# Editing an antibody against TsaE

The binder covers a largely helical, acidic face of TsaE, the tRNA threonylcarbamoyladenosine biosynthesis protein, here from a Chloroflexota bacterium. Carboxylates lie among nonpolar side chains, with strands and loops alongside. The binder is an antibody Fv. Its structures and binding effects, however plausible, are computed rather than measured.

Target: MGTVHLEITTHSPEQTQEVGSSLGKLARIGDSIFLIGNLGAGKTCFTQGFAWGTGFDGYASSPSFVLVKEYDGRLKVYHIDFYRLDNIEEISELGIDDMMEEGVCVIEWADKAFDSLPQEHLLISFEHLAENERCLRFEPNGNRYQYITDKMREKWNSQ

Starting binder: VH: QVQLVESGPALVKPTQTLTLTCSFSGFSSLFRYRSVSWIRQPPGKALEWLALIRFDDKKSYSSSLKTRLTISKDTSKSQVVLTMTNMDPVDTATYYCARDKFKFKYRASFFGLWGRGTLVTVSS VL: QPVLTQPPSASGTPGQRVTISCSGSSSDLGRYGVSWYQQVPGTAPKLLIYGNDQRPSGVPDRFSGSKSATSASLAISGLQSEDEADYYCAARVDNRERPYVFGGGTKLTVL

H: and L: mark the binder's heavy and light chains, and unprefixed residues belong to the target. Numbering is sequential along each chain. The starting binder is our first running best.

## H:S28R/S29Y/R54V/F55W

H:S28 hydrogen-bonds to E90, H:S29 has no steady partner, H:R54 pairs with E102, and H:F55 rests on Y78, D98 and M99. Is this set predicted to gain affinity?

Result: No, predicted affinity falls sharply, and the binder has no reliable placement. Lost polar contacts or added bulk could be responsible.

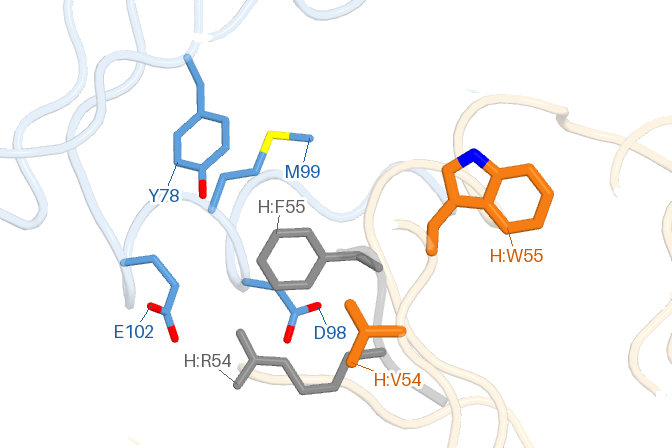
H:F55W and H:R54V laid onto the earlier pose near Y78, D98, M99 and E102, with old side chains gray, new ones orange and target residues blue. Dashes in these pictures mark polar contacts in a single prediction; only those that persist from model to model count as bonds in the text.

## H:F55M

Take H:F55 alone, on its patch of Y78, D98 and M99. Can you tell me whether methionine should bind less or more avidly?

Result: Far less avidly, by prediction, with the docking uncertain. A slender, flexible chain may fill this patch poorly.

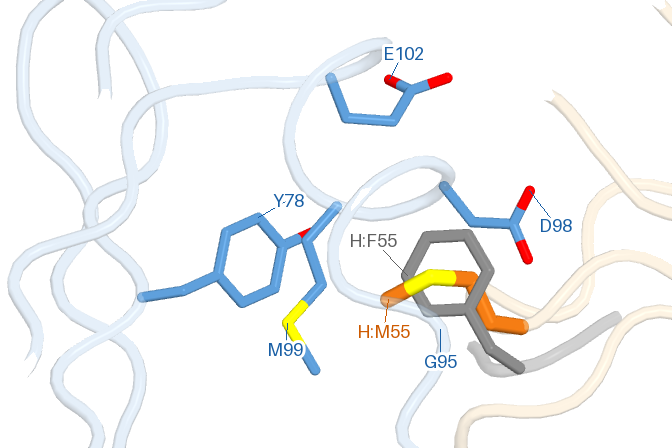
H:F55M with Y78, G95, D98, M99 and E102.

## H:R32K/R99S

H:R32 in CDR-H1 has no steady contact, while H:R99 in CDR-H3 binds the backbone and carboxylate of E93. With these edits, would modelled binding get stronger?

Result: Yes, and this becomes the running best. The pose shifts: H:K32 pairs with E70, H:Y33 hydrogen-bonds to E70 and the G95 backbone, and H:R34 pairs with E93 as H:S99 lets go. H:F102 and H:F104 shed some packing. The new seating probably helps, though neither edit can take sole credit.

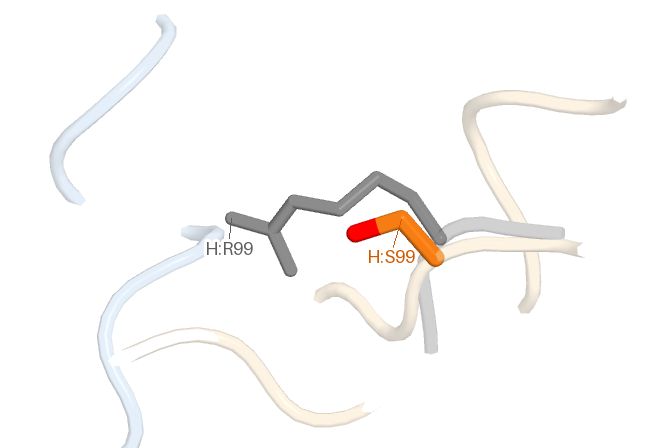
H:R99S, with the old binder laid onto the new pose and no target residue near enough to draw.

## H:F55W

In the shifted pose, H:F55 still lies against Y78, D98 and M99. Does tryptophan weaken the predicted interaction?

Result: Yes, it weakens it. H:W55 keeps the packing and hydrogen-bonds to D98, but the salt bridges from H:R54 to E102 and L:R98 to E101 disappear. The larger ring may displace its neighbours.

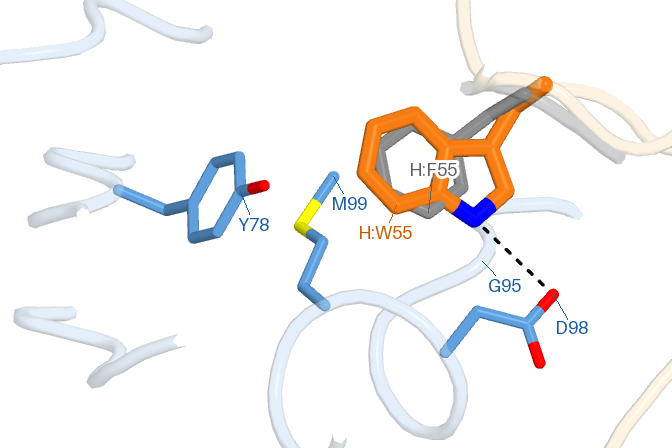
H:F55W with Y78, G95, D98 and M99.

## H:R54Y

H:R54 in CDR-H2 forms salt bridges with D98, E101 and E102. Does tyrosine make the binder less effective in the model?

Result: Yes, much less effective, and no dependable pose emerges. A neutral ring presumably cannot replace a positive charge amid clustered carboxylates.

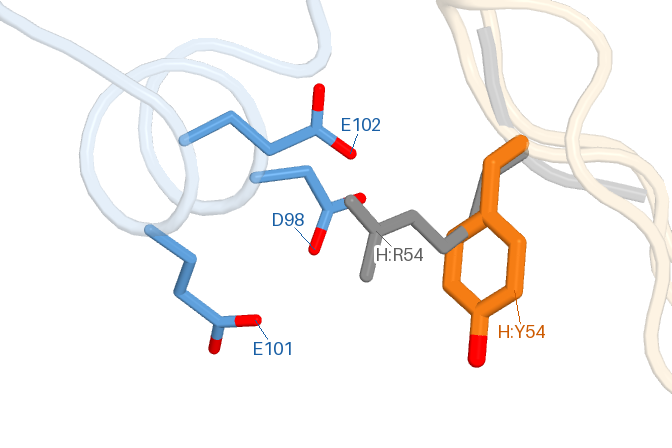
H:R54Y with D98, E101 and E102.

## L:R92N/R98Y

In CDR-L3, L:R92 pairs with D97, and L:R98 with D98 and E101. Is this pair of edits expected to raise affinity?

Result: No, expected affinity drops steeply, and the binder's position becomes uncertain. Removing both charges beside an acidic helix is the likely cause.

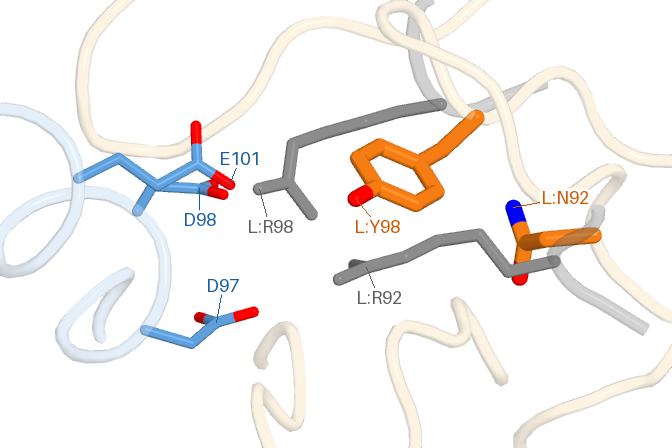
L:R98Y and L:R92N laid onto the earlier pose near D97, D98 and E101.

## H:Y33E

H:Y33 packs against V68 and M99 and hydrogen-bonds to E70 and the G95 backbone. Would you expect glutamate to bind less or more avidly?

Result: Far less avidly, the prediction says, without a convincing pose. Glutamate probably sacrifices nonpolar packing while bringing like charge toward E70.

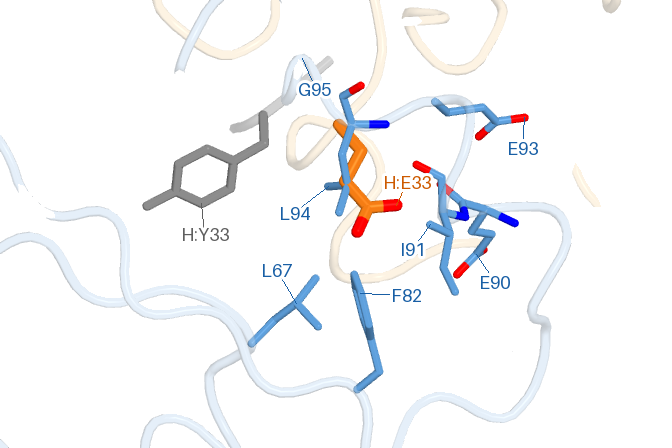
H:Y33E laid onto the earlier pose near L67, E90, E93, L94 and G95.

## H:Y33L and L:R98S

H:Y33 touches V68, E70, G95 and M99, while L:R98 pairs with D98 and E101. If the binder carried both edits, would computed binding strengthen?

Result: No, it would weaken greatly. H:L33 nestles against L67, V68 and L94 without the hydrogen bonds, and H:K32 loses E70. L:S98 has no steady partner, and H:R54 loses D98 and E101. Nonpolar packing apparently cannot repay these polar losses.

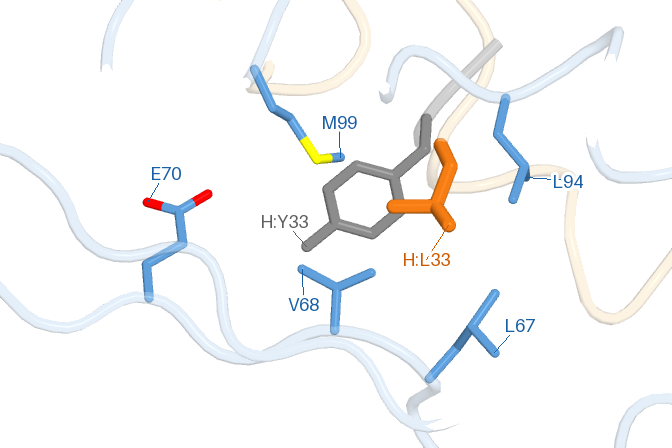
H:Y33L with L67, V68, E70, L94 and M99.

## H:D100N

H:D100 in CDR-H3 only grazes S92 and E93. Does asparagine weaken the modelled interaction?

Result: No, it tightens, and this design is carried forward. H:N100 remains marginal, H:Y33 gains packing on E70, and the bridges from L:R92 to D97 and L:R98 to D98 are lost. These contacts hardly explain the gain, but removing a negative charge near an acidic surface may.

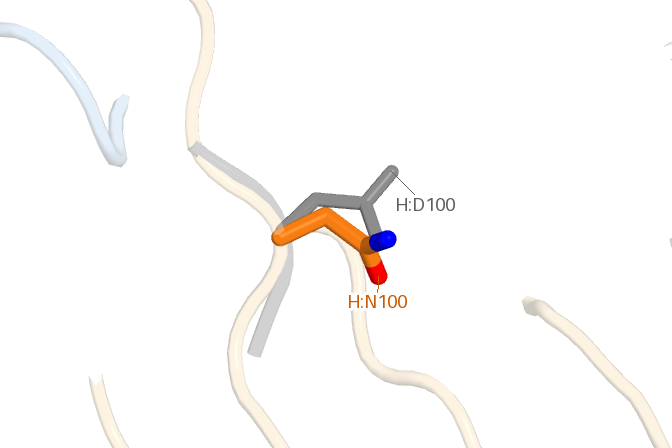
H:D100N, with no target residue near enough to draw.

## H:F27Y/R54Q/F55Y/K58M

H:F27 brushes E90, H:R54 pairs with D98, E101 and E102, H:F55 covers Y78, D98 and M99, and H:K58 pairs with E102. Is the edited binder predicted to be less effective?

Result: Yes, far less, with no trustworthy placement. Stripping positive charge from CDR-H2 is a plausible cause, although no edit is isolated.

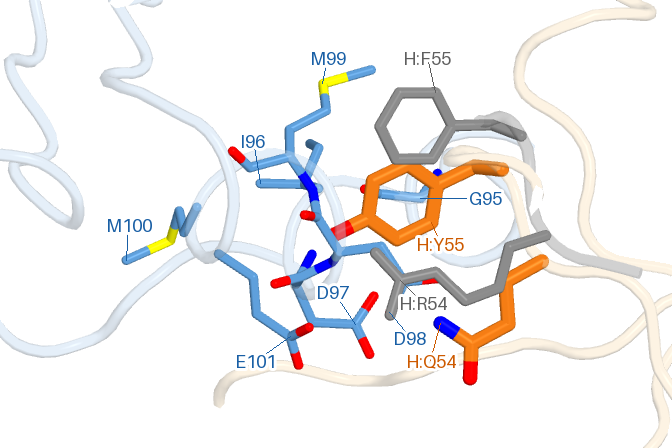
H:F55Y and H:R54Q laid onto the earlier pose near target residues G95 through E101.

## H:S29N/R54W/S99A/F102R

H:S29 and H:S99 lightly touch V66 and E93, respectively. H:R54 holds its acidic cluster, and H:F102 lies on D97 with a backbone bond to S92. Does this set gain predicted affinity?

Result: No, it loses a great deal, and the pose is unresolved. Replacing H:R54 may be enough, as it was with tyrosine.

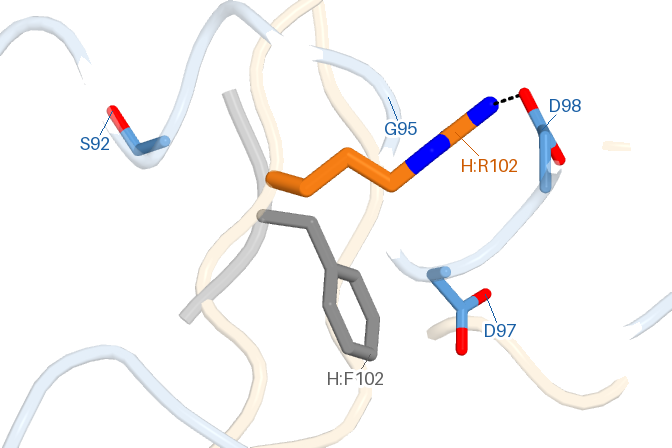
H:F102R with S92, G95, D97 and D98.

## H:F102I

Now take H:F102 alone, against D97 and backbone-bonded to S92. Should isoleucine bind less or more avidly?

Result: Much less avidly, as modelled. Yet H:I102 keeps both contacts, L:R98 regains D98, and H:Y33 merely loses its packing on E70. The contacts do not explain so large a drop; branching near the backbone might disturb the loop.

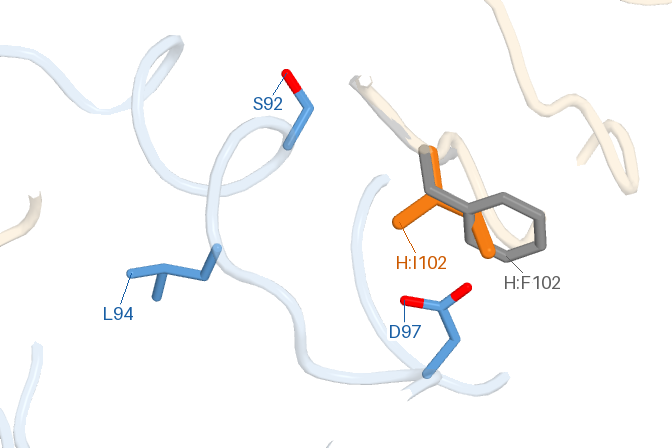
H:F102I with S92, L94 and D97.

## H:S29L/S99R/K101G/K105S

H:S29 skims V66, and H:S99 skims E93. H:K101 lies along S92 and pairs with E93, while H:K105 pairs with D115 and touches Q119. Would these edits strengthen predicted binding?

Result: No, it would weaken severely, leaving the docking in doubt. Losing the lysines' salt bridges may matter, as may the returning bulk at H:99.

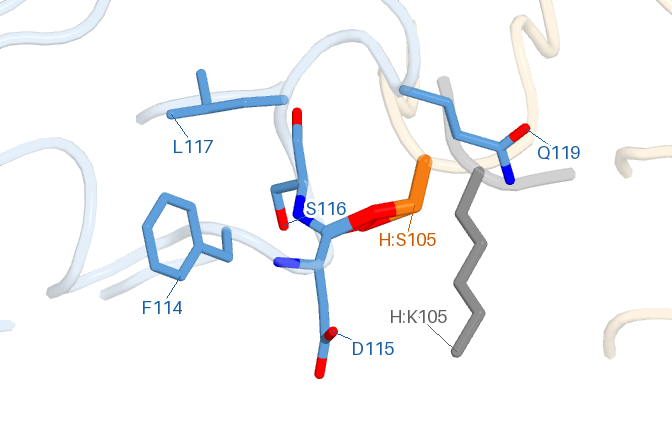
H:K105S with F114, D115, S116, L117 and Q119.

## H:N100I/F102V/F104Y/K105T

H:N100 grazes S92 and E93, H:F102 lies on D97, and H:K105 pairs with D115. H:F104 sits among I96, D97, M100, S116, L117 and P118. Do these edits weaken the computed interaction?

Result: Yes, greatly. H:I100 stays marginal and H:V102 leaves D97. H:Y104 hydrogen-bonds to the D97 backbone but loses I96 and M100, while H:T105 trades the salt bridge for hydrogen bonds to D115 and Q119. The new bonds seem poor compensation, though the H:102 edit alone might suffice.

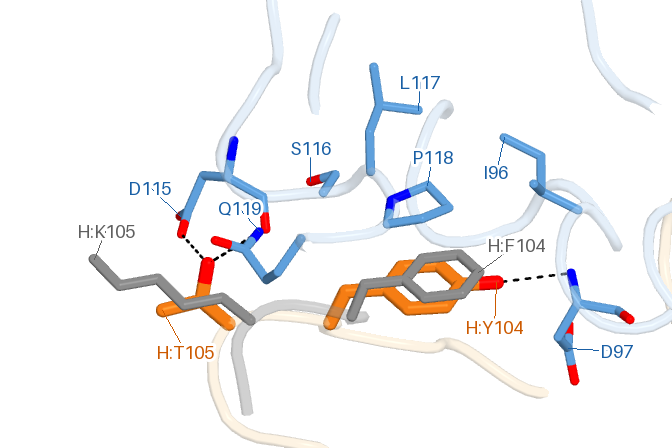
H:F104Y and H:K105T with I96, D97 and target residues D115 through Q119.

## H:S35T/F55M/S99G/L113G

H:S35 hydrogen-bonds to D98, H:F55 covers Y78, D98 and M99, and H:S99 and H:L113 just reach E93. Does this set leave the modelled binder less effective?

Result: Yes, much less, with no settled pose. Methionine at H:55 fared badly before, and the glycines may also loosen CDR-H3.

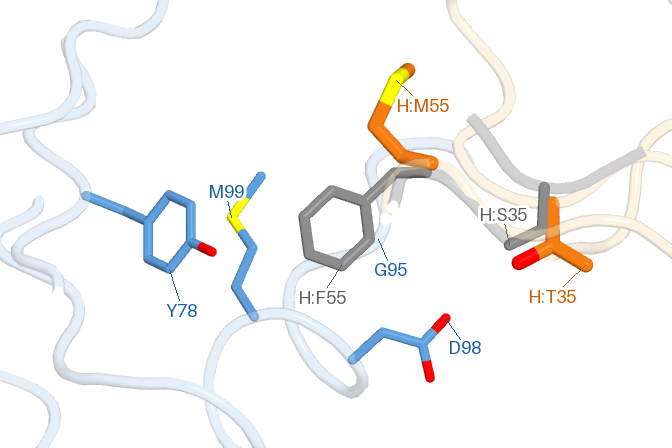
H:F55M and H:S35T laid onto the earlier pose near Y78, G95, D98 and M99.

## H:F104N

H:F104 fills the hollow lined by I96, M100, L117 and P118, with a backbone bond to D115. Is asparagine predicted to improve affinity?

Result: No, predicted affinity falls heavily, and the binder cannot be placed reliably. A small amide probably leaves this largely nonpolar hollow unfilled.

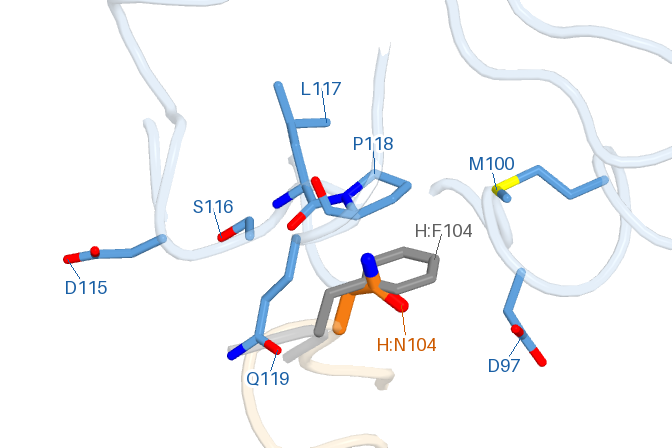
H:F104N with D97, M100 and target residues D115 through Q119.

## H:R34M/F55L/D56M/S60D

H:R34 pairs with E90 and E93, and H:F55 covers Y78, D98 and M99. H:D56 sits near the like-charged E102, while H:S60 has no steady contact. Should this design bind less or more avidly?

Result: More avidly, by prediction, so it becomes the running best. H:M34 rests on E93, H:L55 keeps the same patch, H:M56 meets E102, and H:D60 stays uninvolved. H:L30 gains E93 and H:Y33 gains Y78 and L94, although H:R54 loses E102. Relieved repulsion and added packing may outweigh the lost salt bridges, but no edit is isolated.

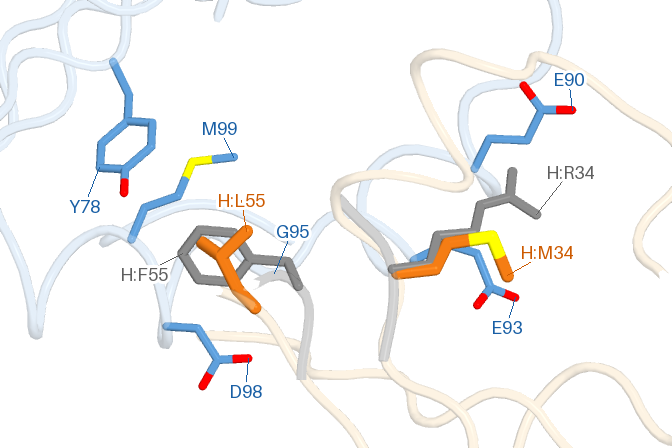
H:F55L and H:R34M with Y78, E90, E93, G95, D98 and M99.

## What this target wants

The overall best carries H:R32K/R34M/F55L/D56M/S60D/R99S/D100N. It is predicted to bind far better than the start, with a confidently modelled interface.

Final binder: VH: QVQLVESGPALVKPTQTLTLTCSFSGFSSLFKYMSVSWIRQPPGKALEWLALIRLMDKKDYSSSLKTRLTISKDTSKSQVVLTMTNMDPVDTATYYCASNKFKFKYRASFFGLWGRGTLVTVSS VL: QPVLTQPPSASGTPGQRVTISCSGSSSDLGRYGVSWYQQVPGTAPKLLIYGNDQRPSGVPDRFSGSKSATSASLAISGLQSEDEADYYCAARVDNRERPYVFGGGTKLTVL

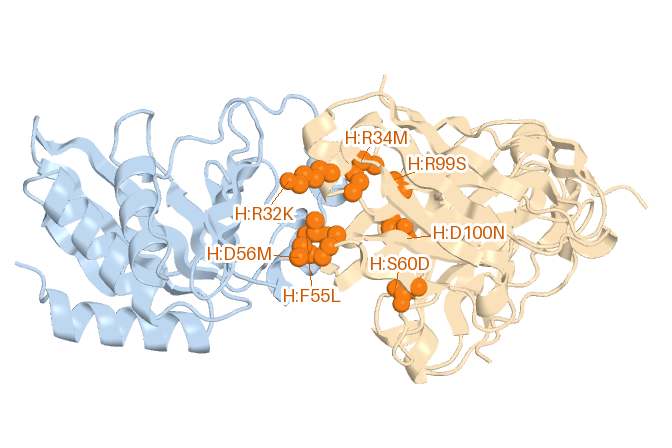
The final complex, with the target pale blue, the binder pale orange and side chains that differ from the start as orange spheres.

The predictions favor well-placed positive charge, especially H:R54 against D98 and E101. H:K32 meets E70, H:K58 meets E101 and E102, H:K101 and H:K103 meet E89, and H:K105 meets D115. The CDR-L3 arginines are also best kept. Not every salt bridge is needed, since those of H:R34 and H:R99 disappear in improved designs.

Among these charges, the predictions favor fitted packing: tyrosine at H:33, spanning V68, L94 and M99 while hydrogen-bonding to E70; phenylalanine at H:102 over D97 and at H:104 against I96, M100 and L117; and phenylalanine or, with its accompanying edits, leucine at H:55. Neutral residues are preferred at H:100 and probably H:56.

They argue against acidic side chains facing the target's carboxylates, neutralizing H:R54, methionine or tryptophan at H:55, and giving up the rings at H:33, H:102 or H:104.